Mutations in a minibinder against an HTH gntR-type domain-containing protein

Target sequence: MVCGRRIHGPRPDEGRFVRAQRDKAVRTALREMGVSLDIVISNASSKPIYEQIVLQMKDAILSGELEEGALLPSIRSLAGDLRISVITTKRAYAELEAQGFIETVQGKGSFVAGGNTELLREERLRHIEELLGRAVQEAQGIGLGLDEVKDMLDAVSQSE

Starting binder sequence: MSLEEEFREKMRDFLYEELKDLLEDLTEEEREIAYEEIDDFIDESLEIIKYSESEEEFREKLDEAQKLMNLDEDFSGLYDLFEEYFKRYKAQQ

Predicted complex (target, then binder):
Amino acid sequence: MVCGRRIHGPRPDEGRFVRAQRDKAVRTALREMGVSLDIVISNASSKPIYEQIVLQMKDAILSGELEEGALLPSIRSLAGDLRISVITTKRAYAELEAQGFIETVQGKGSFVAGGNTELLREERLRHIEELLGRAVQEAQGIGLGLDEVKDMLDAVSQSE
Amino acid sequence: MSLEEEFREKMRDFLYEELKDLLEDLTEEEREIAYEEIDDFIDESLEIIKYSESEEEFREKLDEAQKLMNLDEDFSGLYDLFEEYFKRYKAQQ
Repeated sequence: MVCGRRIHGPRPDEGRFVRAQRDKAVRTALREMGVSLDIVISNASSKPIYEQIVLQMKDAILSGELEEGALLPSIRSLAGDLRISVITTKRAYAELEAQGFIETVQGKGSFVAGGNTELLREERLRHIEELLGRAVQEAQGIGLGLDEVKDMLDAVSQSE
Repeated sequence: MSLEEEFREKMRDFLYEELKDLLEDLTEEEREIAYEEIDDFIDESLEIIKYSESEEEFREKLDEAQKLMNLDEDFSGLYDLFEEYFKRYKAQQ
């Protein structure tokens, strides 16, 4: 034979099953804690901190990571988690609200806006075009042809 | 009143007016935190100015402090207060 192969697939799925259960539990716990925003603040960036927050929240909203109607963290909670000022955090939320990405309901909090689907659609299309442009630039940098990039897009779309 | 106390009051008055709408839109608890953050920024700014050798030196350090506090919109009046304090403090030394 043919090497002394494992007749069955990997070890009993205890390891894979346990990992899948842990991953699900982590996602559930994060969802139950309100909001799981992965915002990264850089003091080395040339952008003001409030703008870094605004851009990252817009990206999360436009990507669908934050769904319409999702409750955002309170000003105090986010400021504490990011270790930045309440003033900075409030400025970011005010800017997101001014741009129409969130709505604040006094006494209830701030939520991802659900109203202007035409504006959100235009912003999402612009975001998609930006991502594709970055992908094409990186592909050109390594000599990857356009047909290969199209094949990659097909593969990505099938993994939905 | 000492020079430092005079400028704390002036800087506080400026910042409270510039941030008035933001402060009014906060909850009472959040507003108390914001007041402490303003006072901490003022304290740090005065220390930076006292130990700076030149206006260029404290402007660089204050720009960094403002960025962390996100007070870098049109606060040109605040920089005028910083420059006045620097000149008067150094004249006392």

All structures and binding effects described here were computed, and none was measured.

Step 1. The binder mutations p.Glu29Met/p.Glu37Ala/p.Leu68Tyr were predicted to make it bind much more weakly. No reliable pose emerged. In helix 2, Glu29 had formed a salt bridge with target Arg76, and Glu37 had hydrogen-bonded to the backbone of target Val86 and Ile87. Losing these carboxylates plausibly mattered, although Tyr68 may have contributed. The starting design remained the baseline.

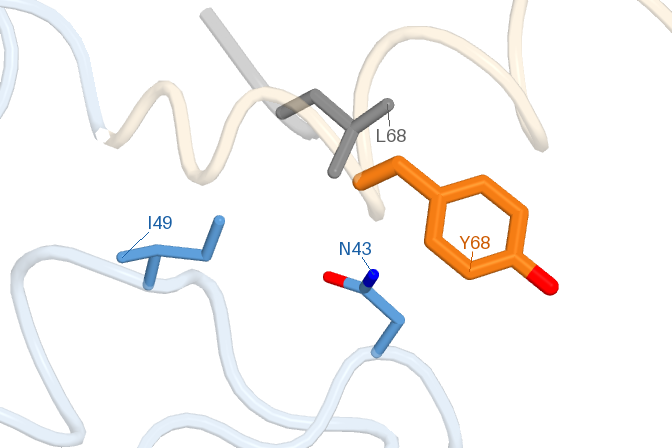
The p.Leu68Tyr variant overlaid on the earlier pose near target Asn43 and Ile49, with the old side chain gray, the new one orange and target residues blue. Each close-up shows one of several predicted models, with close polar atoms joined by dashes; the discussion ignores those that don't recur across predictions.

Step 2. With p.Met11Leu/p.Asn70Asp, predicted binding was essentially unchanged. Binder position 11 stayed off the interface. The loop residue Asp70 gained a salt bridge and a backbone hydrogen bond with target Arg91, but the pose shifted and binder Glu37 lost its bond to target Ile87, perhaps offsetting the gain. Neither mutation was kept.

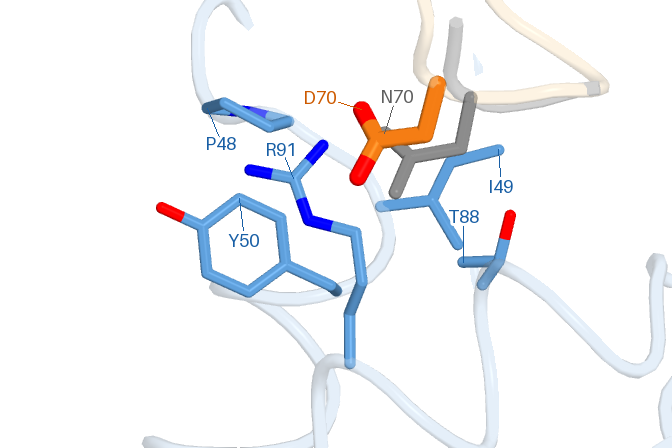
The p.Asn70Asp mutation with target Tyr50, Thr88 and Arg91.

Step 3. The p.Leu68Asn variant was predicted to bind more tightly and became the baseline. In helix 3, Leu68 had only grazed target Ile49 and Thr88. In a shifted pose, Asn68 brushed the target's N-terminus and Ala20. Such faint contacts did not explain the gain.

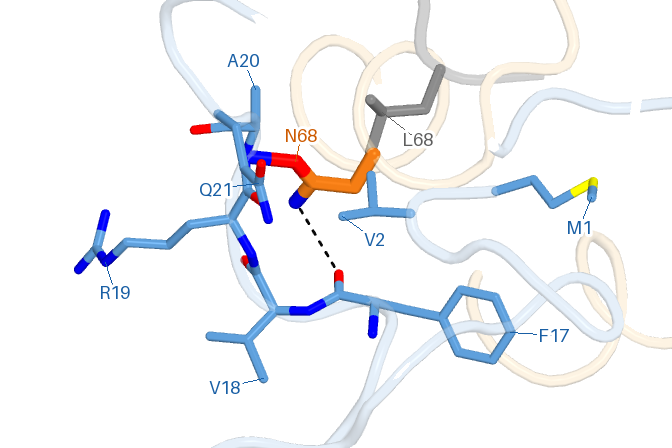
The p.Leu68Asn mutation with target Met1, Val2 and Ala20.

Step 4. For p.Leu26Met/p.Glu64Leu/p.Lys67Arg, the prediction was tighter binding, and all three were carried forward. The loop residue Met26 lay against target Ile87 and Lys90, rather than Val86 and Lys90. Position 64 exchanged a hydrogen bond to target Ala20 for packing against Arg19. Where Lys67 had made little contact, Arg67 bonded to the backbone of target Ser45 and Lys47, a role suited to its multiple hydrogen-bond donors. Binder Asp25 also gained a backbone bond to target Lys90. No single mutation could be credited.

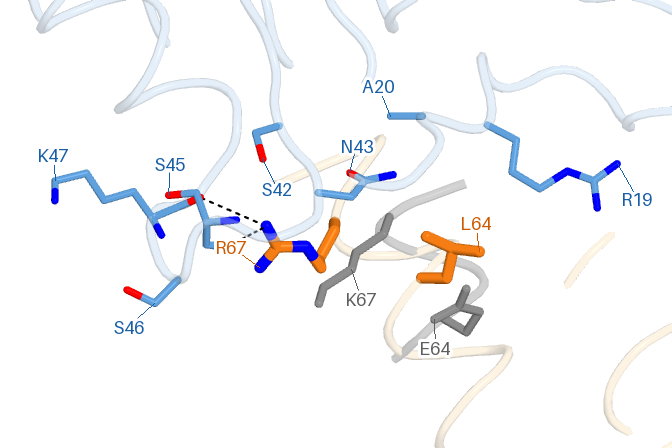
The p.Lys67Arg/p.Glu64Leu mutations with target Arg19, Ala20, Ser45 and Lys47.

Step 5. The p.Leu22Ala/p.Met26Gln/p.Glu37Gln variant was predicted to bind far more weakly and was discarded. It had no dependable pose. Leu22, in helix 1, and Met26 had rested against target Lys90, with Leu22 also reaching Arg91. Reduced nonpolar surface there, or the loss of Glu37's charge, could have been responsible.

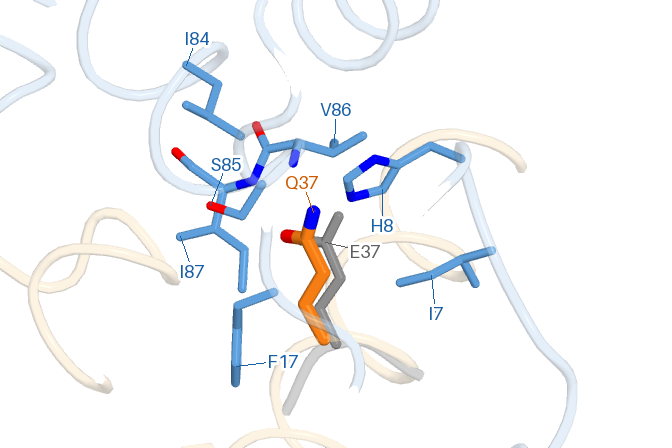
The p.Glu37Gln variant overlaid on the earlier pose near target Ser85, Val86 and Ile87.

Step 6. Weaker binding was predicted for p.Met26Phe/p.Leu64Lys, so the baseline stood. Phe26 added contact with target Val86, but Lys64 lost the packing against target Arg19, possibly through charge repulsion. Binder Glu37 also lost its bond to target Ile87.

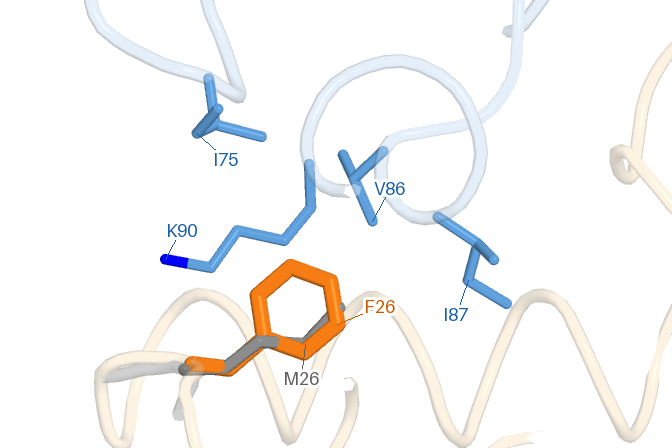
The p.Met26Phe mutation with target Val86, Ile87 and Lys90.

Step 7. Introducing p.Phe58Tyr/p.Asp63Tyr gave a design predicted to bind more tightly, which became the baseline. Neither helix 3 position touched the target steadily before or after, so the effect was presumably indirect. The pose shifted: binder Leu64 met target Asn43, and binder Asn68 packed against target Ile84 and bonded to the Arg83 backbone. The bond from binder Glu37 to target Ile87 was lost.

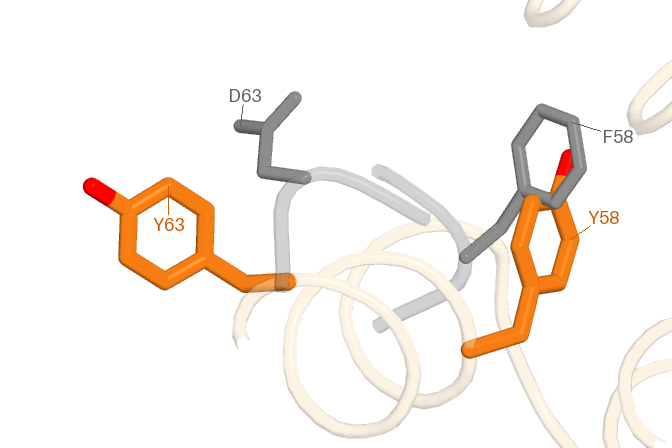
The p.Asp63Tyr/p.Phe58Tyr mutations, with no target residue near enough to draw.

Step 8. The p.Glu30Ala/p.Ala34Lys pair was predicted to bind much more weakly and was dropped. No trustworthy pose was found. In helix 2, Glu30 had contacted target Ile75, and Ala34 had sat against target Ile87. Alanine may have been too short to reach the former, or lysine too large and charged beside the latter.

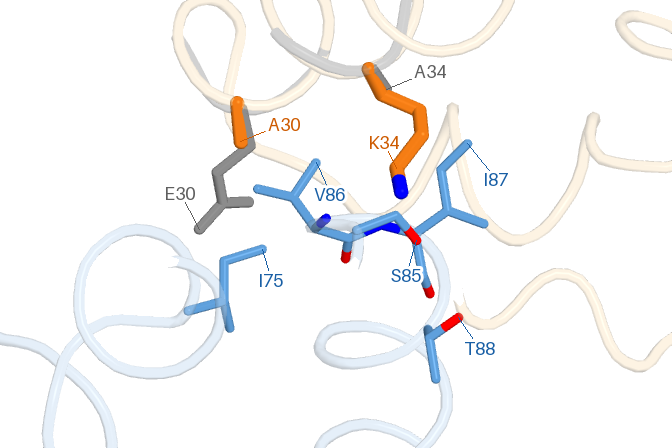
The p.Glu30Ala/p.Ala34Lys variant overlaid on the earlier pose near target Ile75 and Ile87.

Step 9. On its own, p.Met26Tyr made predicted binding far weaker, and methionine was retained. Tyr26 still touched target Ile87 and Lys90, and binder Glu30 gained a salt bridge with that lysine. However, binder Leu19 lost target Ile87, and binder Leu22 lost target Lys90 and Arg91. The rigid ring probably displaced helix 1 where flexible methionine had fitted.

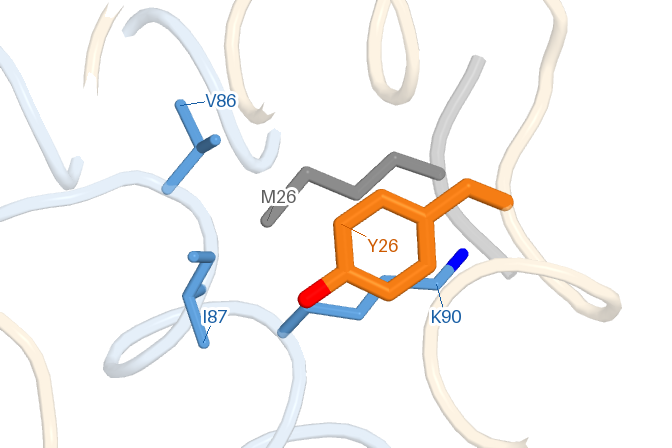
The p.Met26Tyr mutation with target Val86, Ile87 and Lys90.

Step 10. The p.Met26Leu/p.Arg67Lys/p.Asn68Leu design was predicted to bind much more weakly and was not kept. Leu26 and binder Met69 lost contact with target Ile87. Lys67 bonded to the backbone of target Asn43 and Ser45, rather than Ser42, Ser45 and Lys47. Leu68 added packing against target Ile49 but could not make asparagine's side-chain bonds to the Arg83 and Ser85 backbone. That loss was consistent with step 3, though not isolated here.

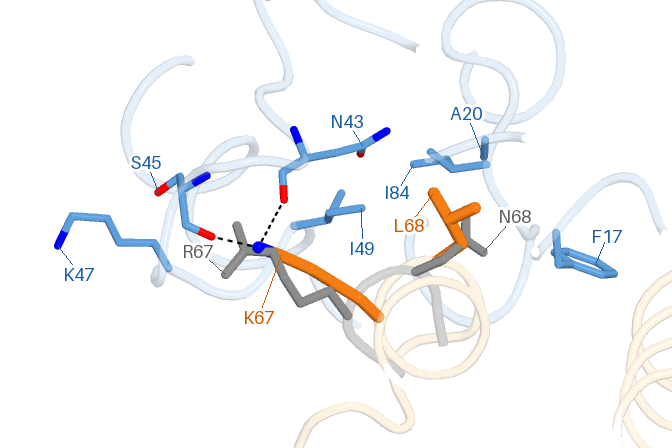
The p.Asn68Leu/p.Arg67Lys mutations with target Asn43, Ser45, Lys47, Ile49 and Ile84.

Step 11. With p.Ile38Trp/p.Glu44Met, the binder was also predicted to bind far more weakly, leaving the baseline in place. Ile38 had packed against target Ile87, while Glu44 had skimmed target Arg16, Phe17 and Val18. Neither replacement in helix 2 held a steady contact. The pose moved, perhaps to accommodate the bulky tryptophan, and binder Asn68 lost its bond to target Arg83.

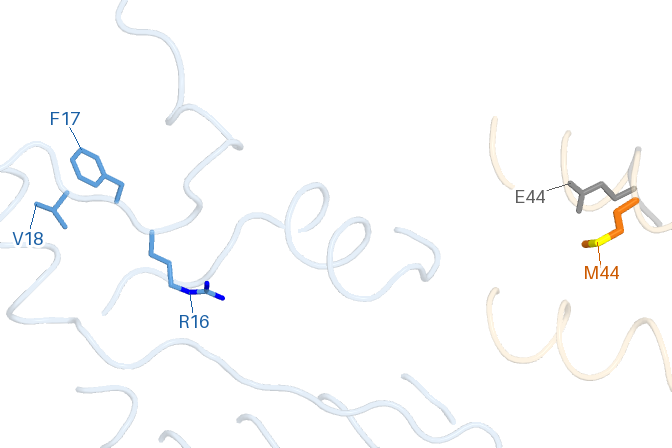
The p.Glu44Met mutation with target Arg16, Phe17 and Val18.

Step 12. The p.Ile38Val variant was predicted to bind about as tightly as the baseline and was not adopted. The shorter valine only just reached target Ile87, suggesting that close packing from this position was dispensable.

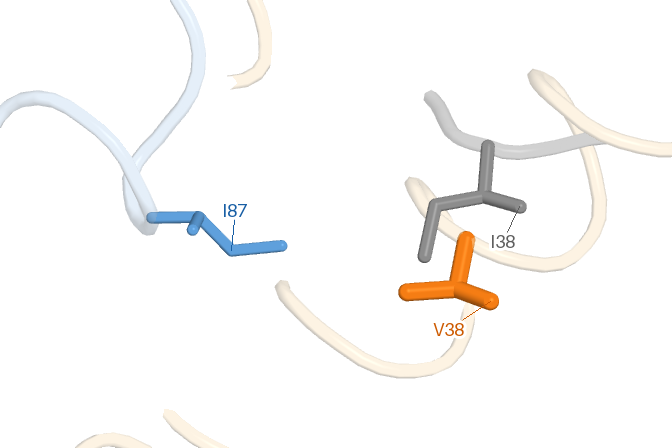
The p.Ile38Val mutation with target Ile87.

Step 13. Predicted binding changed little with p.Leu19Ile/p.Leu64Ile, and both leucines stayed. Ile19 preserved the nonpolar contact with target Ile87, while Ile64 touched target Gln21 instead of Asn43. Binder Asn68 traded its side-chain bonds to target Arg83 and Ser85 for a backbone-to-backbone bond with Ser85, so those bonds appeared replaceable.

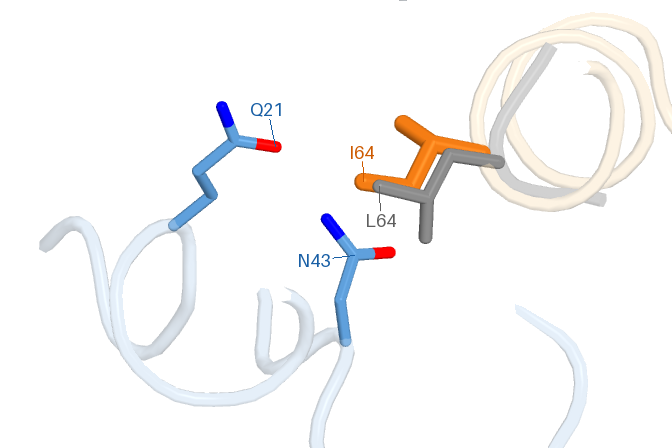
The p.Leu64Ile mutation with target Gln21 and Asn43.

Step 14. The p.Glu37Asp/p.Leu64Phe combination was predicted to bind more weakly and was set aside. Asp37 kept glutamate's salt bridge with target Arg16 and its bond to the Val86 backbone but no longer packed against Val86, probably because it was shorter. Phe64 still touched target Asn43. Binder Asn68 lost its bond to target Arg83, and new contacts with target Phe17 and Pro48 apparently did not compensate.

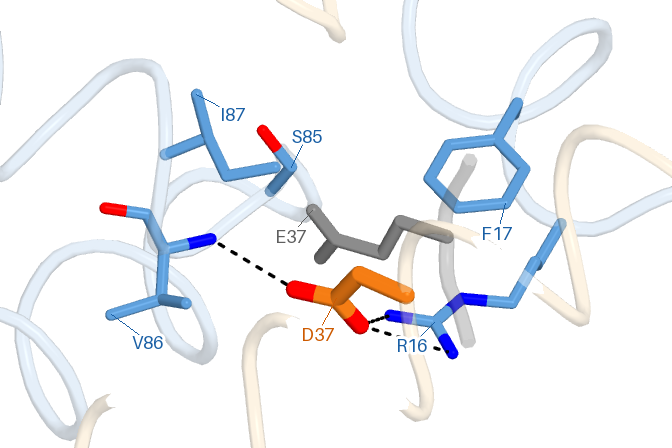
The p.Glu37Asp mutation with target Arg16, Phe17, Ser85 and Val86.

Step 15. For p.Asp72Ile, the prediction was weaker binding, so aspartate stayed. Asp72 had lightly touched target Pro48, whereas Ile72 made no steady contact. Binder Glu37 regained its bond to target Ile87, but binder Leu64, Asn68 and Asn70 lost interactions with target Asn43, Arg83 and Thr88, respectively. The branched, nonpolar side chain may have reshaped the binder loop carrying it.

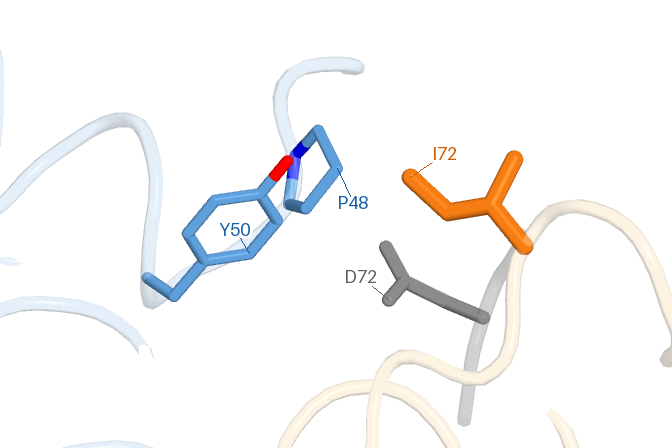
The p.Asp72Ile mutation with target Pro48 and Tyr50.

The best design was that of step 7, carrying p.Leu26Met/p.Phe58Tyr/p.Asp63Tyr/p.Glu64Leu/p.Lys67Arg/p.Leu68Asn. It had a confidently modelled interface and was predicted to bind much more tightly than the starting design.

Final binder sequence: MSLEEEFREKMRDFLYEELKDLLEDMTEEEREIAYEEIDDFIDESLEIIKYSESEEEYREKLYLAQRNMNLDEDFSGLYDLFEEYFKRYKAQQ

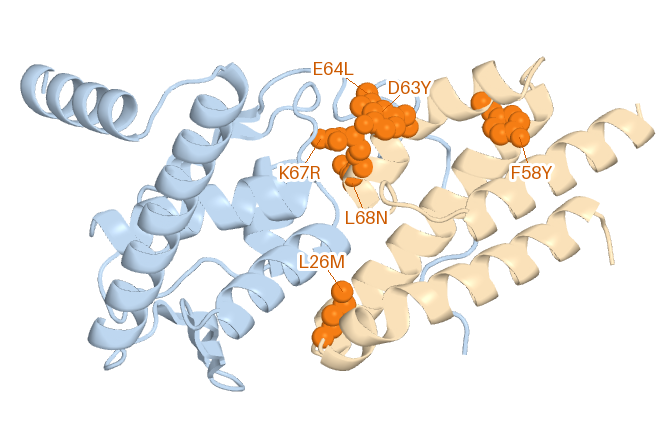
The final complex, with the target pale blue, the binder pale orange and side chains differing from the start as orange spheres.

Overall, the predictions favored nonpolar packing around target Ile87 from binder Leu19, Met26, Ala34, Ile38 and Met69, with Leu22 against target Lys90 and Arg91. Isoleucine was tolerated at binder positions 19 and 64, and valine at 38. Around this patch, binder Asp25, Glu29 and Glu37 paired with target Lys90, Arg76 and Arg16, respectively, while binder Arg67 and Asn68 supplied hydrogen-bond donors to the target backbone at Ser42–Lys47 and Arg83–Ser85. The clearest things to avoid were tyrosine at binder position 26 and isoleucine at 72. Enlarging residue 34 or 38, or replacing Glu37, also accompanied weaker predicted binding, but only in combination with other mutations.